Tuning an antibody Fv against a Thermomonospora anti-anti-sigma factor

The starting design was an antibody Fv that sat mostly on the loops of its target, a Thermomonospora anti-anti-sigma factor.

Target: MSELPDFDDGSLRIERTVRPFGLSLAGEIDDLTYPALVSALDRLAAEPEYGDLHLDLSRVGFCDLAGLRAMVGLAERLEAGRRVVLHAPAPPLRTVLHVVGWDDVRGLVVEG

Starting design: VH: QVQLQQSGPELVKPGASVKISCKASGYTFTNGQISWVKQRPGEGPEWIGRIFPWNGNTSSTGKFKDKATLTADKSSNTAYIHLSSLTSEDSAVYFCARDSSSSGFGYWGQGTTLTVSS VL: DIQMTQSPASLSASVGEAVTITCRLSENTGNLVAWYQQKQGKSPQLLVYRASRLAEGVPSRFSGSGSGTQFSLKINSLQPEDFGTYYCQHYDLDSSTFGGGTKLEIK

The predicted pose of the binder on its target:
Amino acid sequence: MSELPDFDDGSLRIERTVRPFGLSLAGEIDDLTYPALVSALDRLAAEPEYGDLHLDLSRVGFCDLAGLRAMVGLAERLEAGRRVVLHAPAPPLRTVLHVVGWDDVRGLVVEG
Amino acid sequence: QVQLQQSGPELVKPGASVKISCKASGYTFTNGQISWVKQRPGEGPEWIGRIFPWNGNTSSTGKFKDKATLTADKSSNTAYIHLSSLTSEDSAVYFCARDSSSSGFGYWGQGTTLTVSS
Amino acid sequence: DIQMTQSPASLSASVGEAVTITCRLSENTGNLVAWYQQKQGKSPQLLVYRASRLAEGVPSRFSGSGSGTQFSLKINSLQPEDFGTYYCQHYDLDSSTFGGGTKLEIK
Repeated sequence: MSELPDFDDGSLRIERTVRPFGLSLAGEIDDLTYPALVSALDRLAAEPEYGDLHLDLSRVGFCDLAGLRAMVGLAERLEAGRRVVLHAPAPPLRTVLHVVGWDDVRGLVVEG
Repeated sequence: QVQLQQSGPELVKPGASVKISCKASGYTFTNGQISWVKQRPGEGPEWIGRIFPWNGNTSSTGKFKDKATLTADKSSNTAYIHLSSLTSEDSAVYFCARDSSSSGFGYWGQGTTLTVSS
Repeated sequence: DIQMTQSPASLSASVGEAVTITCRLSENTGNLVAWYQQKQGKSPQLLVYRASRLAEGVPSRFSGSGSGTQFSLKINSLQPEDFGTYYCQHYDLDSSTFGGGTKLEIK
């Protein structure tokens, strides 16, 4: 099924995915694209879905601390038993998650 | 400070292959992508493609799909372009650049001159 | 694919004058347009990104503007070191395309 992306300004592209349920992110998450990220995360969380939320970061070339915090915040507000799964974040993002202790947040999983 | 240091000039025969290197320093190599650009004498730059060093994913134009292969070695902080089946059309200066979909190409290598002659 | 038409192809001006270089895109792709200066034998150097944002260290006499399909680079109070070739670029997360260039010569 072909759908239009949730957001695409050429610098950041956000696409809804079905298998797994979540978002695919490509490009750069910074102060200019942060509002689009938050809007997409809020829309994803509002979907009538019971499973985990999957965020594919394999094509994210840059993500600032505020963007990373927004994804962690999504995990913190999910119902018990649901998780946010971050797929394939670049090594600097994994390091930040570890250093600030966000990889221990209930409901957050980092894979890949 | 960010630096991209390319390998030296190449003089090769038609039909051969060449591998040009781009060694990055002054930033975390896996934080951001590297683009490759071709520039023939008297012409404007022409984008070849880009690589994401942390996972090796690439994209390129169809024109270069069968000509150029982009790779990266995280252990040496080095990106490579491999050019195959060389012809005189491939004679050019080849640049690597640290690219950003937000802020363009802020840092460039010094360029590598490739001369293909019989 | 996005086509970029840069004009003029060459330009001569005196020190202290203002010059404007234009770049026209075949379609509206937002404001992801950059401008570069290239001296002979050197790599390009970024001047402007996102149409109007000045890169770090670039003198304020350079400015970019435009939207839609028409973009411009202006150099106020031209200096001797400004001679060289200028290129526009459309860039995004998928691809990049450069204009054909404008050679700027100082009288």

Numbering runs sequentially along each chain. The heavy chain's H1 and H2 loops covered target Ser58 to Gly61 and Ala90 to Pro92, while H3 hydrogen-bonded to target Ser11, Glu28 and Asp30. The light chain lay against target Gly10 to Arg13 and Leu32. No experiments stand behind these structures or outcomes; all are predictions. Each mutant was compared with the reference, the best design up to that point.

Changing heavy-chain glycine 32 to arginine, heavy-chain serine 102 to threonine and light-chain leucine 32 to threonine was predicted to leave the antibody much better able to bind. In H1, arginine traded glycine's backbone hydrogen bond to target Gly61 for a salt bridge with Glu28 and contact with Phe62. Heavy-chain Thr102 kept its bond to target Asp30 and added one to Glu28, while the smaller light-chain Thr32, in L1, retained Gly10 but lost Ser11. Charge pairing is a plausible explanation, though it was not isolated. This became the reference.

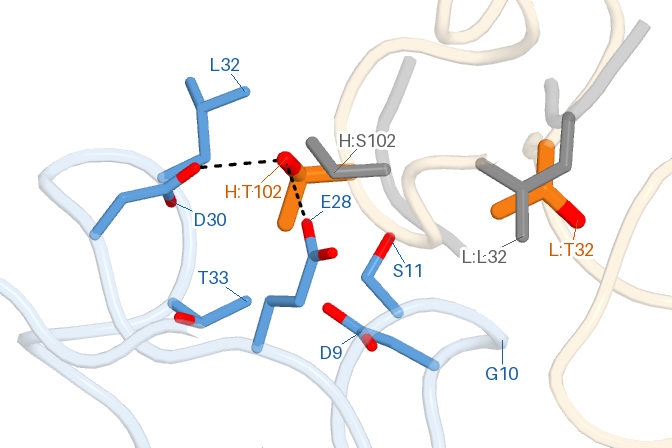
Heavy-chain serine 102 to threonine and light-chain leucine 32 to threonine near target Gly10, Ser11, Glu28 and Asp30, with old side chains gray, new ones orange and target residues blue. The close-ups each come from a single predicted structure, whose polar contacts are dashed; only those that persist from model to model count as bonds in the text.

In L3, light-chain aspartate 92 to glutamine, leucine 93 to phenylalanine and aspartate 94 to glycine made a strongly affinity-reducing combination in the modelled complex. No reliable pose emerged. Light-chain Asp92 had touched target Gly10, Leu93 had nestled against Gly10 through Arg13 and Ala26, and Asp94 had paired with Arg13. Glycine cannot supply that charge, which may have contributed.

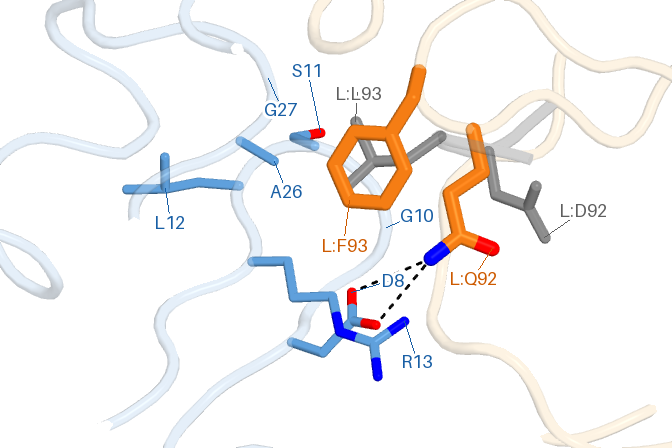
Light-chain leucine 93 to phenylalanine and aspartate 92 to glutamine beside target Gly10, Arg13 and Ala26.

When heavy-chain threonine 28 to serine, heavy-chain asparagine 31 to arginine and light-chain leucine 93 to methionine were introduced, predicted binding declined sharply. Both H1 residues had rested on target Pro92, and Asn31 had shared a backbone bond with target Phe62. A long arginine or flexible methionine might have fitted less snugly, but the mutant's placement was too uncertain to tell.

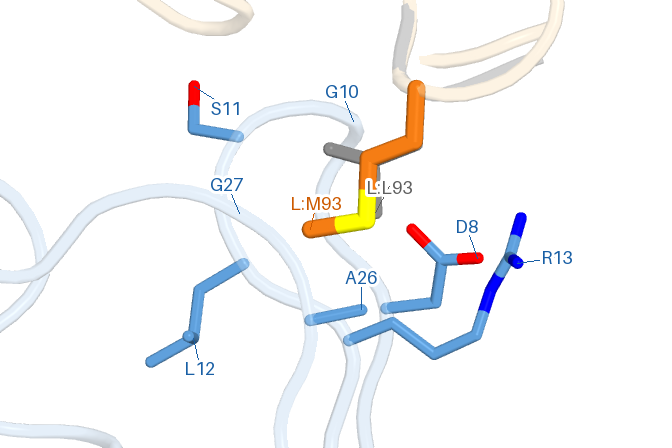
Light-chain leucine 93 to methionine, overlaid on the reference pose near target Leu12, Arg13 and Ala26.

Next came heavy-chain arginine 32 to lysine, heavy-chain serine 100 to asparagine and light-chain leucine 93 to phenylalanine. The computed verdict was a large loss, without a dependable pose. Both heavy-chain residues had bonded to target Glu28. Lysine keeps the charge but lacks arginine's flat, branched tip, and asparagine is larger than serine, so the geometry there may have suffered.

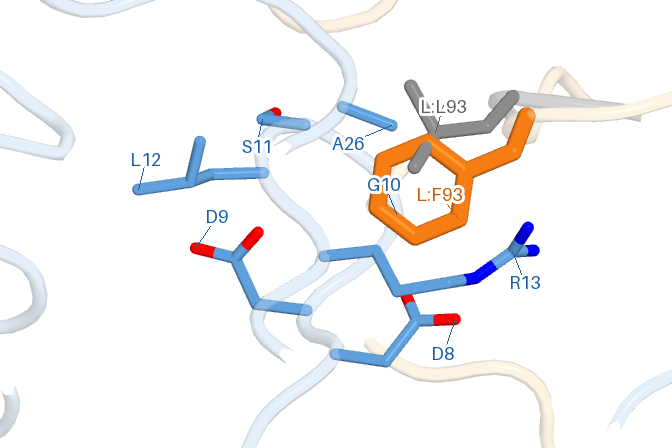
Light-chain leucine 93 to phenylalanine, overlaid on the reference pose near target Gly10, Arg13 and Ala26.

In predicted binding, heavy-chain phenylalanine 52 to tryptophan with asparagine 55 to phenylalanine was a step backward. In H2, Trp52 touched target Arg59 and Gly61 instead of Val60 and Gly61. Heavy-chain Phe55 merely leaned on target Ser58, whose backbone asparagine had hydrogen-bonded, and H1 lost contact with Pro92. The added bulk and missing bond were both plausible costs.

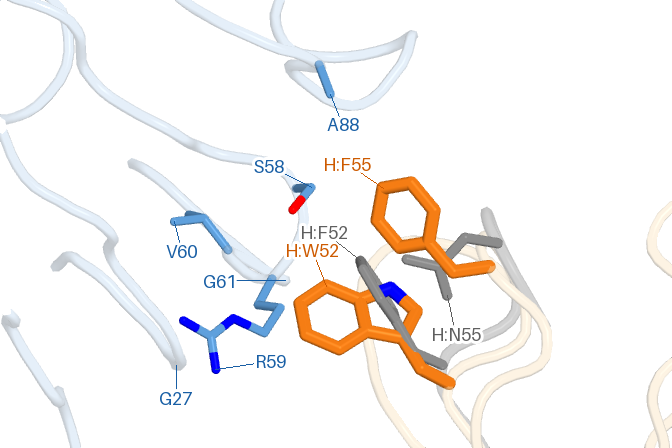
Heavy-chain phenylalanine 52 to tryptophan and asparagine 55 to phenylalanine beside target Ser58 to Gly61.

Heavy-chain serine 100 to aspartate with light-chain aspartate 94 to serine severely compromised predicted affinity. The model could not settle on a pose. One change put a negative charge where serine had bonded to target Glu28, and the other removed the negative partner of target Arg13, so both looked electrostatically unfavorable.

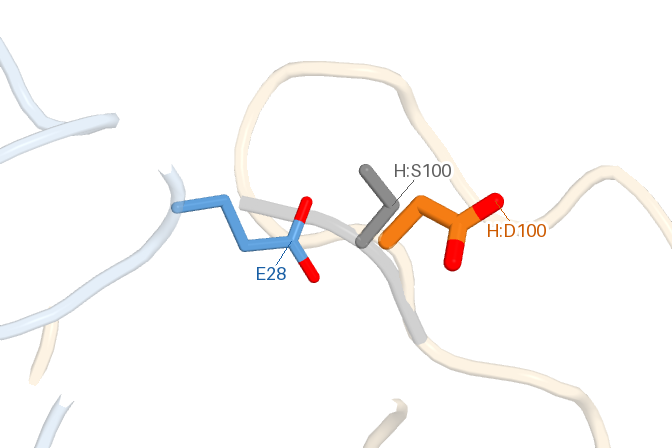
Heavy-chain serine 100 to aspartate, overlaid on the reference pose beside target Glu28.

Heavy-chain serine 101 to proline with light-chain glycine 30 to tyrosine was expected to leave the antibody better able to bind. Proline gave up serine's side-chain hydrogen bonds but kept the backbone bond to target Ser11 and rested against Ser11, Gly27 and Glu28, perhaps also stiffening H3. In L1, where glycine had made no lasting contact, tyrosine covered target Asp8 to Gly10 and hydrogen-bonded to Asp8. Both changes entered the reference.

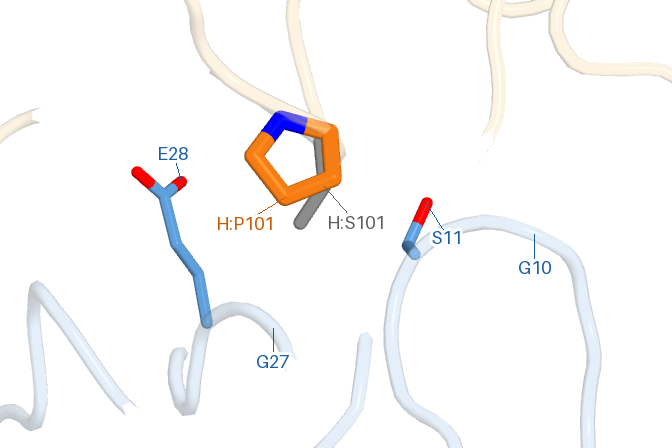
Heavy-chain serine 101 to proline beside target Ser11, Gly27 and Glu28.

For the modelled complex, heavy-chain phenylalanine 52 to methionine, light-chain threonine 32 to serine and light-chain aspartate 92 to arginine were strongly affinity-reducing. No trustworthy pose resulted. Heavy-chain Phe52 had only grazed target Arg59, and the light-chain pair had touched Gly10, Asp92 just faintly. These modest contacts did not explain so large a drop.

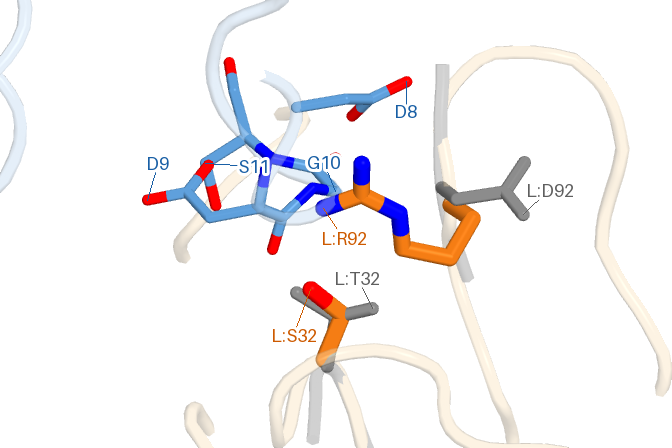
Light-chain threonine 32 to serine and aspartate 92 to arginine, overlaid on the reference pose near target Asp8 to Ser11.

With heavy-chain asparagine 31 to phenylalanine, arginine 32 to glutamate and tryptophan 54 to phenylalanine, computed binding fell steeply. The pose was unresolved. Glutamate would be expected to repel target Glu28, arginine's former partner. Phenylalanine also lacks the ring NH of heavy-chain Trp54, which had bonded to the target's Ser58 backbone while covering Val60, Gly61 and Ala90.

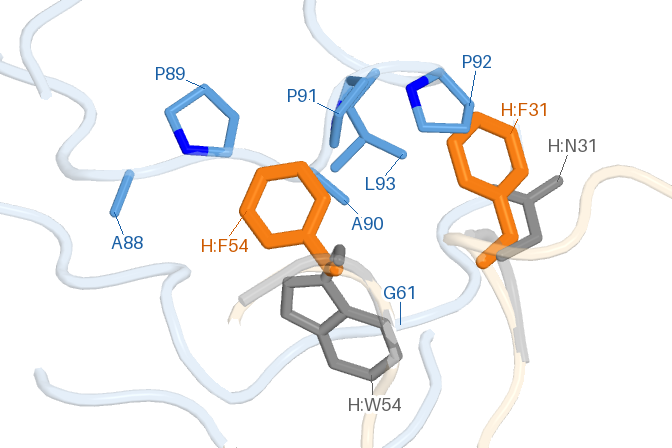
Heavy-chain tryptophan 54 and asparagine 31, each changed to phenylalanine, overlaid on the reference pose near target Gly61 and Ala90 to Pro92.

Another mutant combined heavy-chain proline 101 to serine, light-chain tyrosine 30 to glycine and light-chain aspartate 92 to tyrosine. The prediction was a large loss. Serine regained its hydrogen bonds but lost proline's contact with target Gly27, and glycine only brushed Asp9. Light-chain Tyr92 took over the bond to target Asp8, which evidently did not compensate, and the heavy-chain Asn31 bond to target Phe62 disappeared.

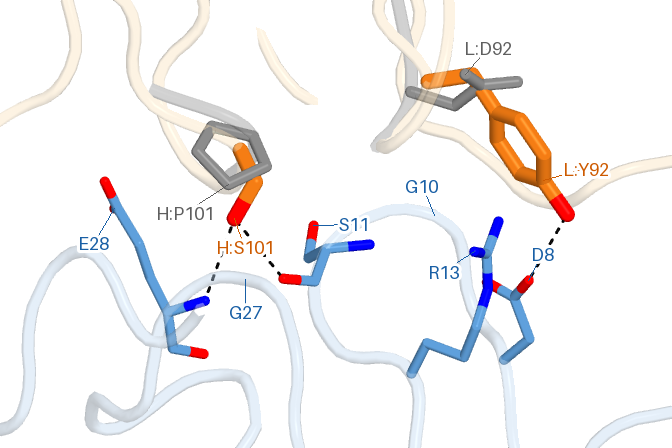
Heavy-chain proline 101 to serine and light-chain aspartate 92 to tyrosine near target Asp8, Gly10, Ser11 and Glu28.

In modelled binding, heavy-chain phenylalanine 52 to leucine, heavy-chain threonine 102 to serine and light-chain tyrosine 30 to threonine were an improvement. Leucine settled against target Arg59, which the ring had only skimmed. Serine kept the bond to target Asp30 while dropping Ser11 and Glu28, and threonine still covered Asp9 and Gly10 without reaching Asp8. Since contacts were shed, they did not fully explain the gain, though smaller side chains may have seated more easily. This became the reference.

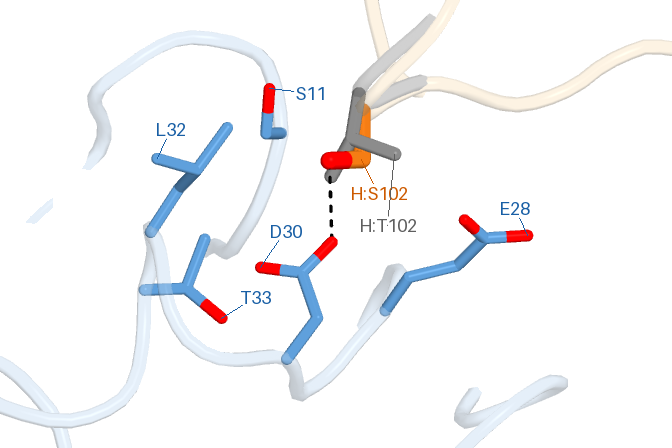
Heavy-chain threonine 102 to serine near target Ser11, Glu28 and Asp30.

Heavy-chain leucine 52 to phenylalanine, heavy-chain serine 100 to tyrosine and light-chain arginine 53 to histidine badly compromised expected affinity. The mutant had no convincing placement. Phenylalanine had served in earlier references, so suspicion fell more on tyrosine crowding target Glu28, or on histidine losing the contact that arginine had made from L2 with target Leu32.

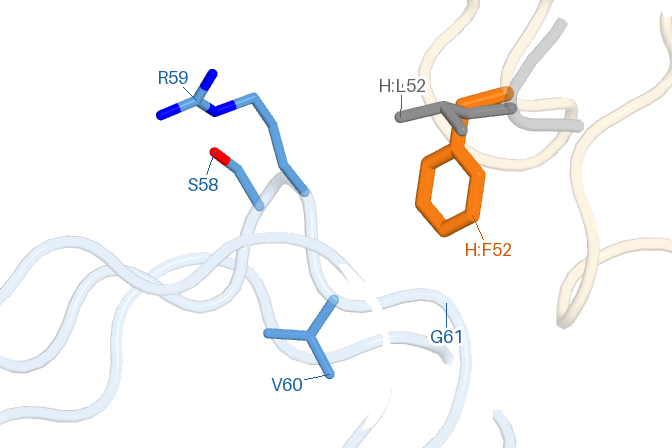
Heavy-chain leucine 52 to phenylalanine beside target Ser58 to Gly61.

Heavy-chain proline 101 to alanine, with light-chain aspartates 92 and 94 both changed to serine, was predicted to leave the antibody far less able to bind. Alanine made backbone bonds to target Ser11 and Glu28 but lost Gly27. Light-chain Ser92 hardly reached target Gly10, and Ser94 had no steady contact in place of the Arg13 salt bridge. H1 also lost contacts with target Phe62 and Pro92, so the damage seemed to spread beyond the changed sites.

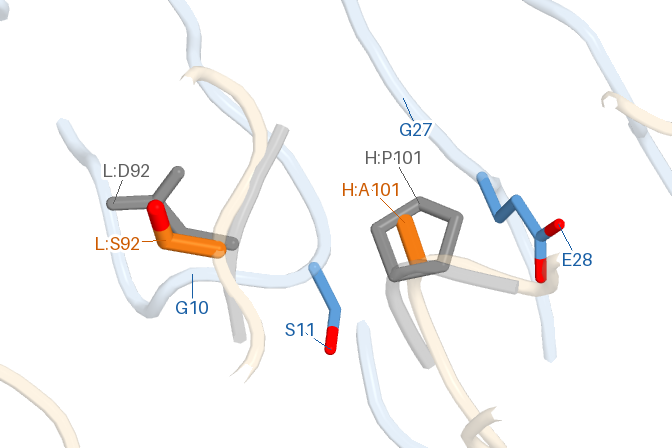
Heavy-chain proline 101 to alanine and light-chain aspartate 92 to serine near target Gly10, Ser11, Gly27 and Glu28.

In the computed complex, heavy-chain aspartate 99 to phenylalanine, light-chain threonine 32 to glycine and light-chain leucine 93 to phenylalanine were heavily affinity-reducing. No pose could be trusted. The original residues had, respectively, grazed target Glu28, touched Gly10 and rested on Arg13 and Ala26. Either new ring might have crowded its site, while glycine left no side chain for target Gly10.

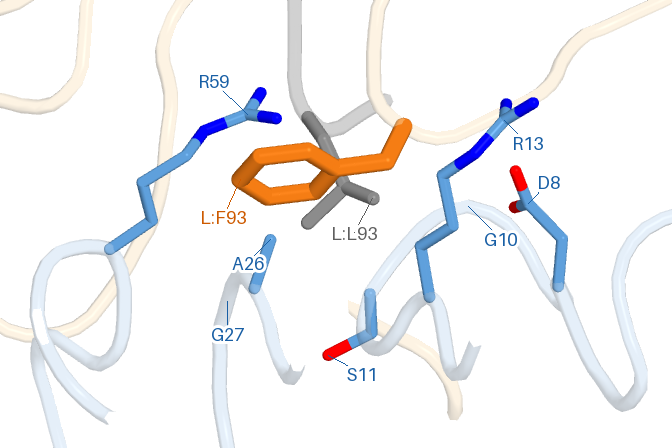
Light-chain leucine 93 to phenylalanine near target Arg13, Ala26 and Gly27.

When heavy-chain serine 100 to leucine and light-chain leucine 93 to phenylalanine went in together, predicted binding dropped sharply. The placement was again uncertain. Leucine has no hydroxyl for target Glu28, and the ring may have been too broad for the spot by target Arg13 and Ala26.

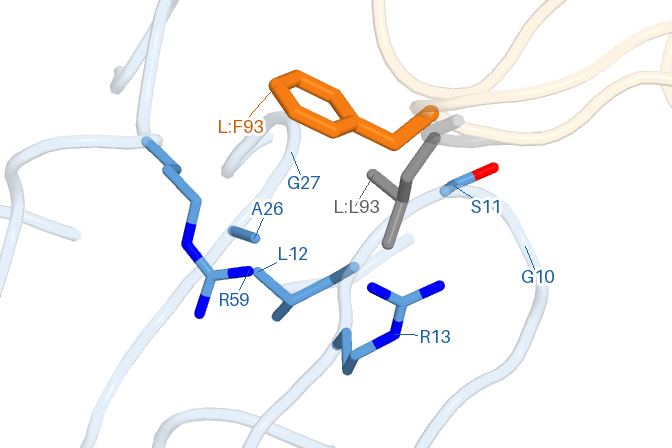
Light-chain leucine 93 to phenylalanine, overlaid on the reference pose beside target Arg13 and Ala26.

The best design overall carried heavy-chain Arg32, Leu52 and Pro101 and light-chain Thr30 and Thr32. It was predicted to bind far better than the start, with a confidently modelled interface.

Final design: VH: QVQLQQSGPELVKPGASVKISCKASGYTFTNRQISWVKQRPGEGPEWIGRILPWNGNTSSTGKFKDKATLTADKSSNTAYIHLSSLTSEDSAVYFCARDSPSSGFGYWGQGTTLTVSS VL: DIQMTQSPASLSASVGEAVTITCRLSENTTNTVAWYQQKQGKSPQLLVYRASRLAEGVPSRFSGSGSGTQFSLKINSLQPEDFGTYYCQHYDLDSSTFGGGTKLEIK

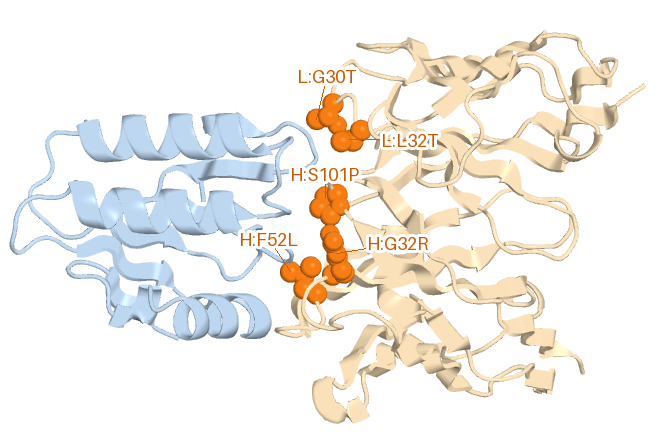
The whole final complex, with the target pale blue, the binder pale orange and side chains differing from the start as orange spheres.

Because changes always came in groups, individual preferences remain inferences. The predictions favored meeting target Glu28 with heavy-chain Arg32 and the small hydroxyl of Ser100, and target Asp30 with a hydroxyl at heavy-chain 102. Target Arg13 was best served by light-chain Asp94, with Leu93 alongside. Heavy-chain Pro101 suited target Ser11 and Gly27, and light-chain threonines suited Asp9 and Gly10. Along target Ser58 to Phe62, the favored heavy-chain set was Asn31, a compact Leu52, and Trp54 and Asn55 as hydrogen-bonding partners for the backbone.

The predictions argued against new negative charge facing target Glu28, loss of the acid facing Arg13, larger residues at heavy-chain 100, and phenylalanine or methionine at light-chain 93. Every mutant that altered light-chain 92, 93 or 94 fared far worse, so they also favored leaving that stretch alone.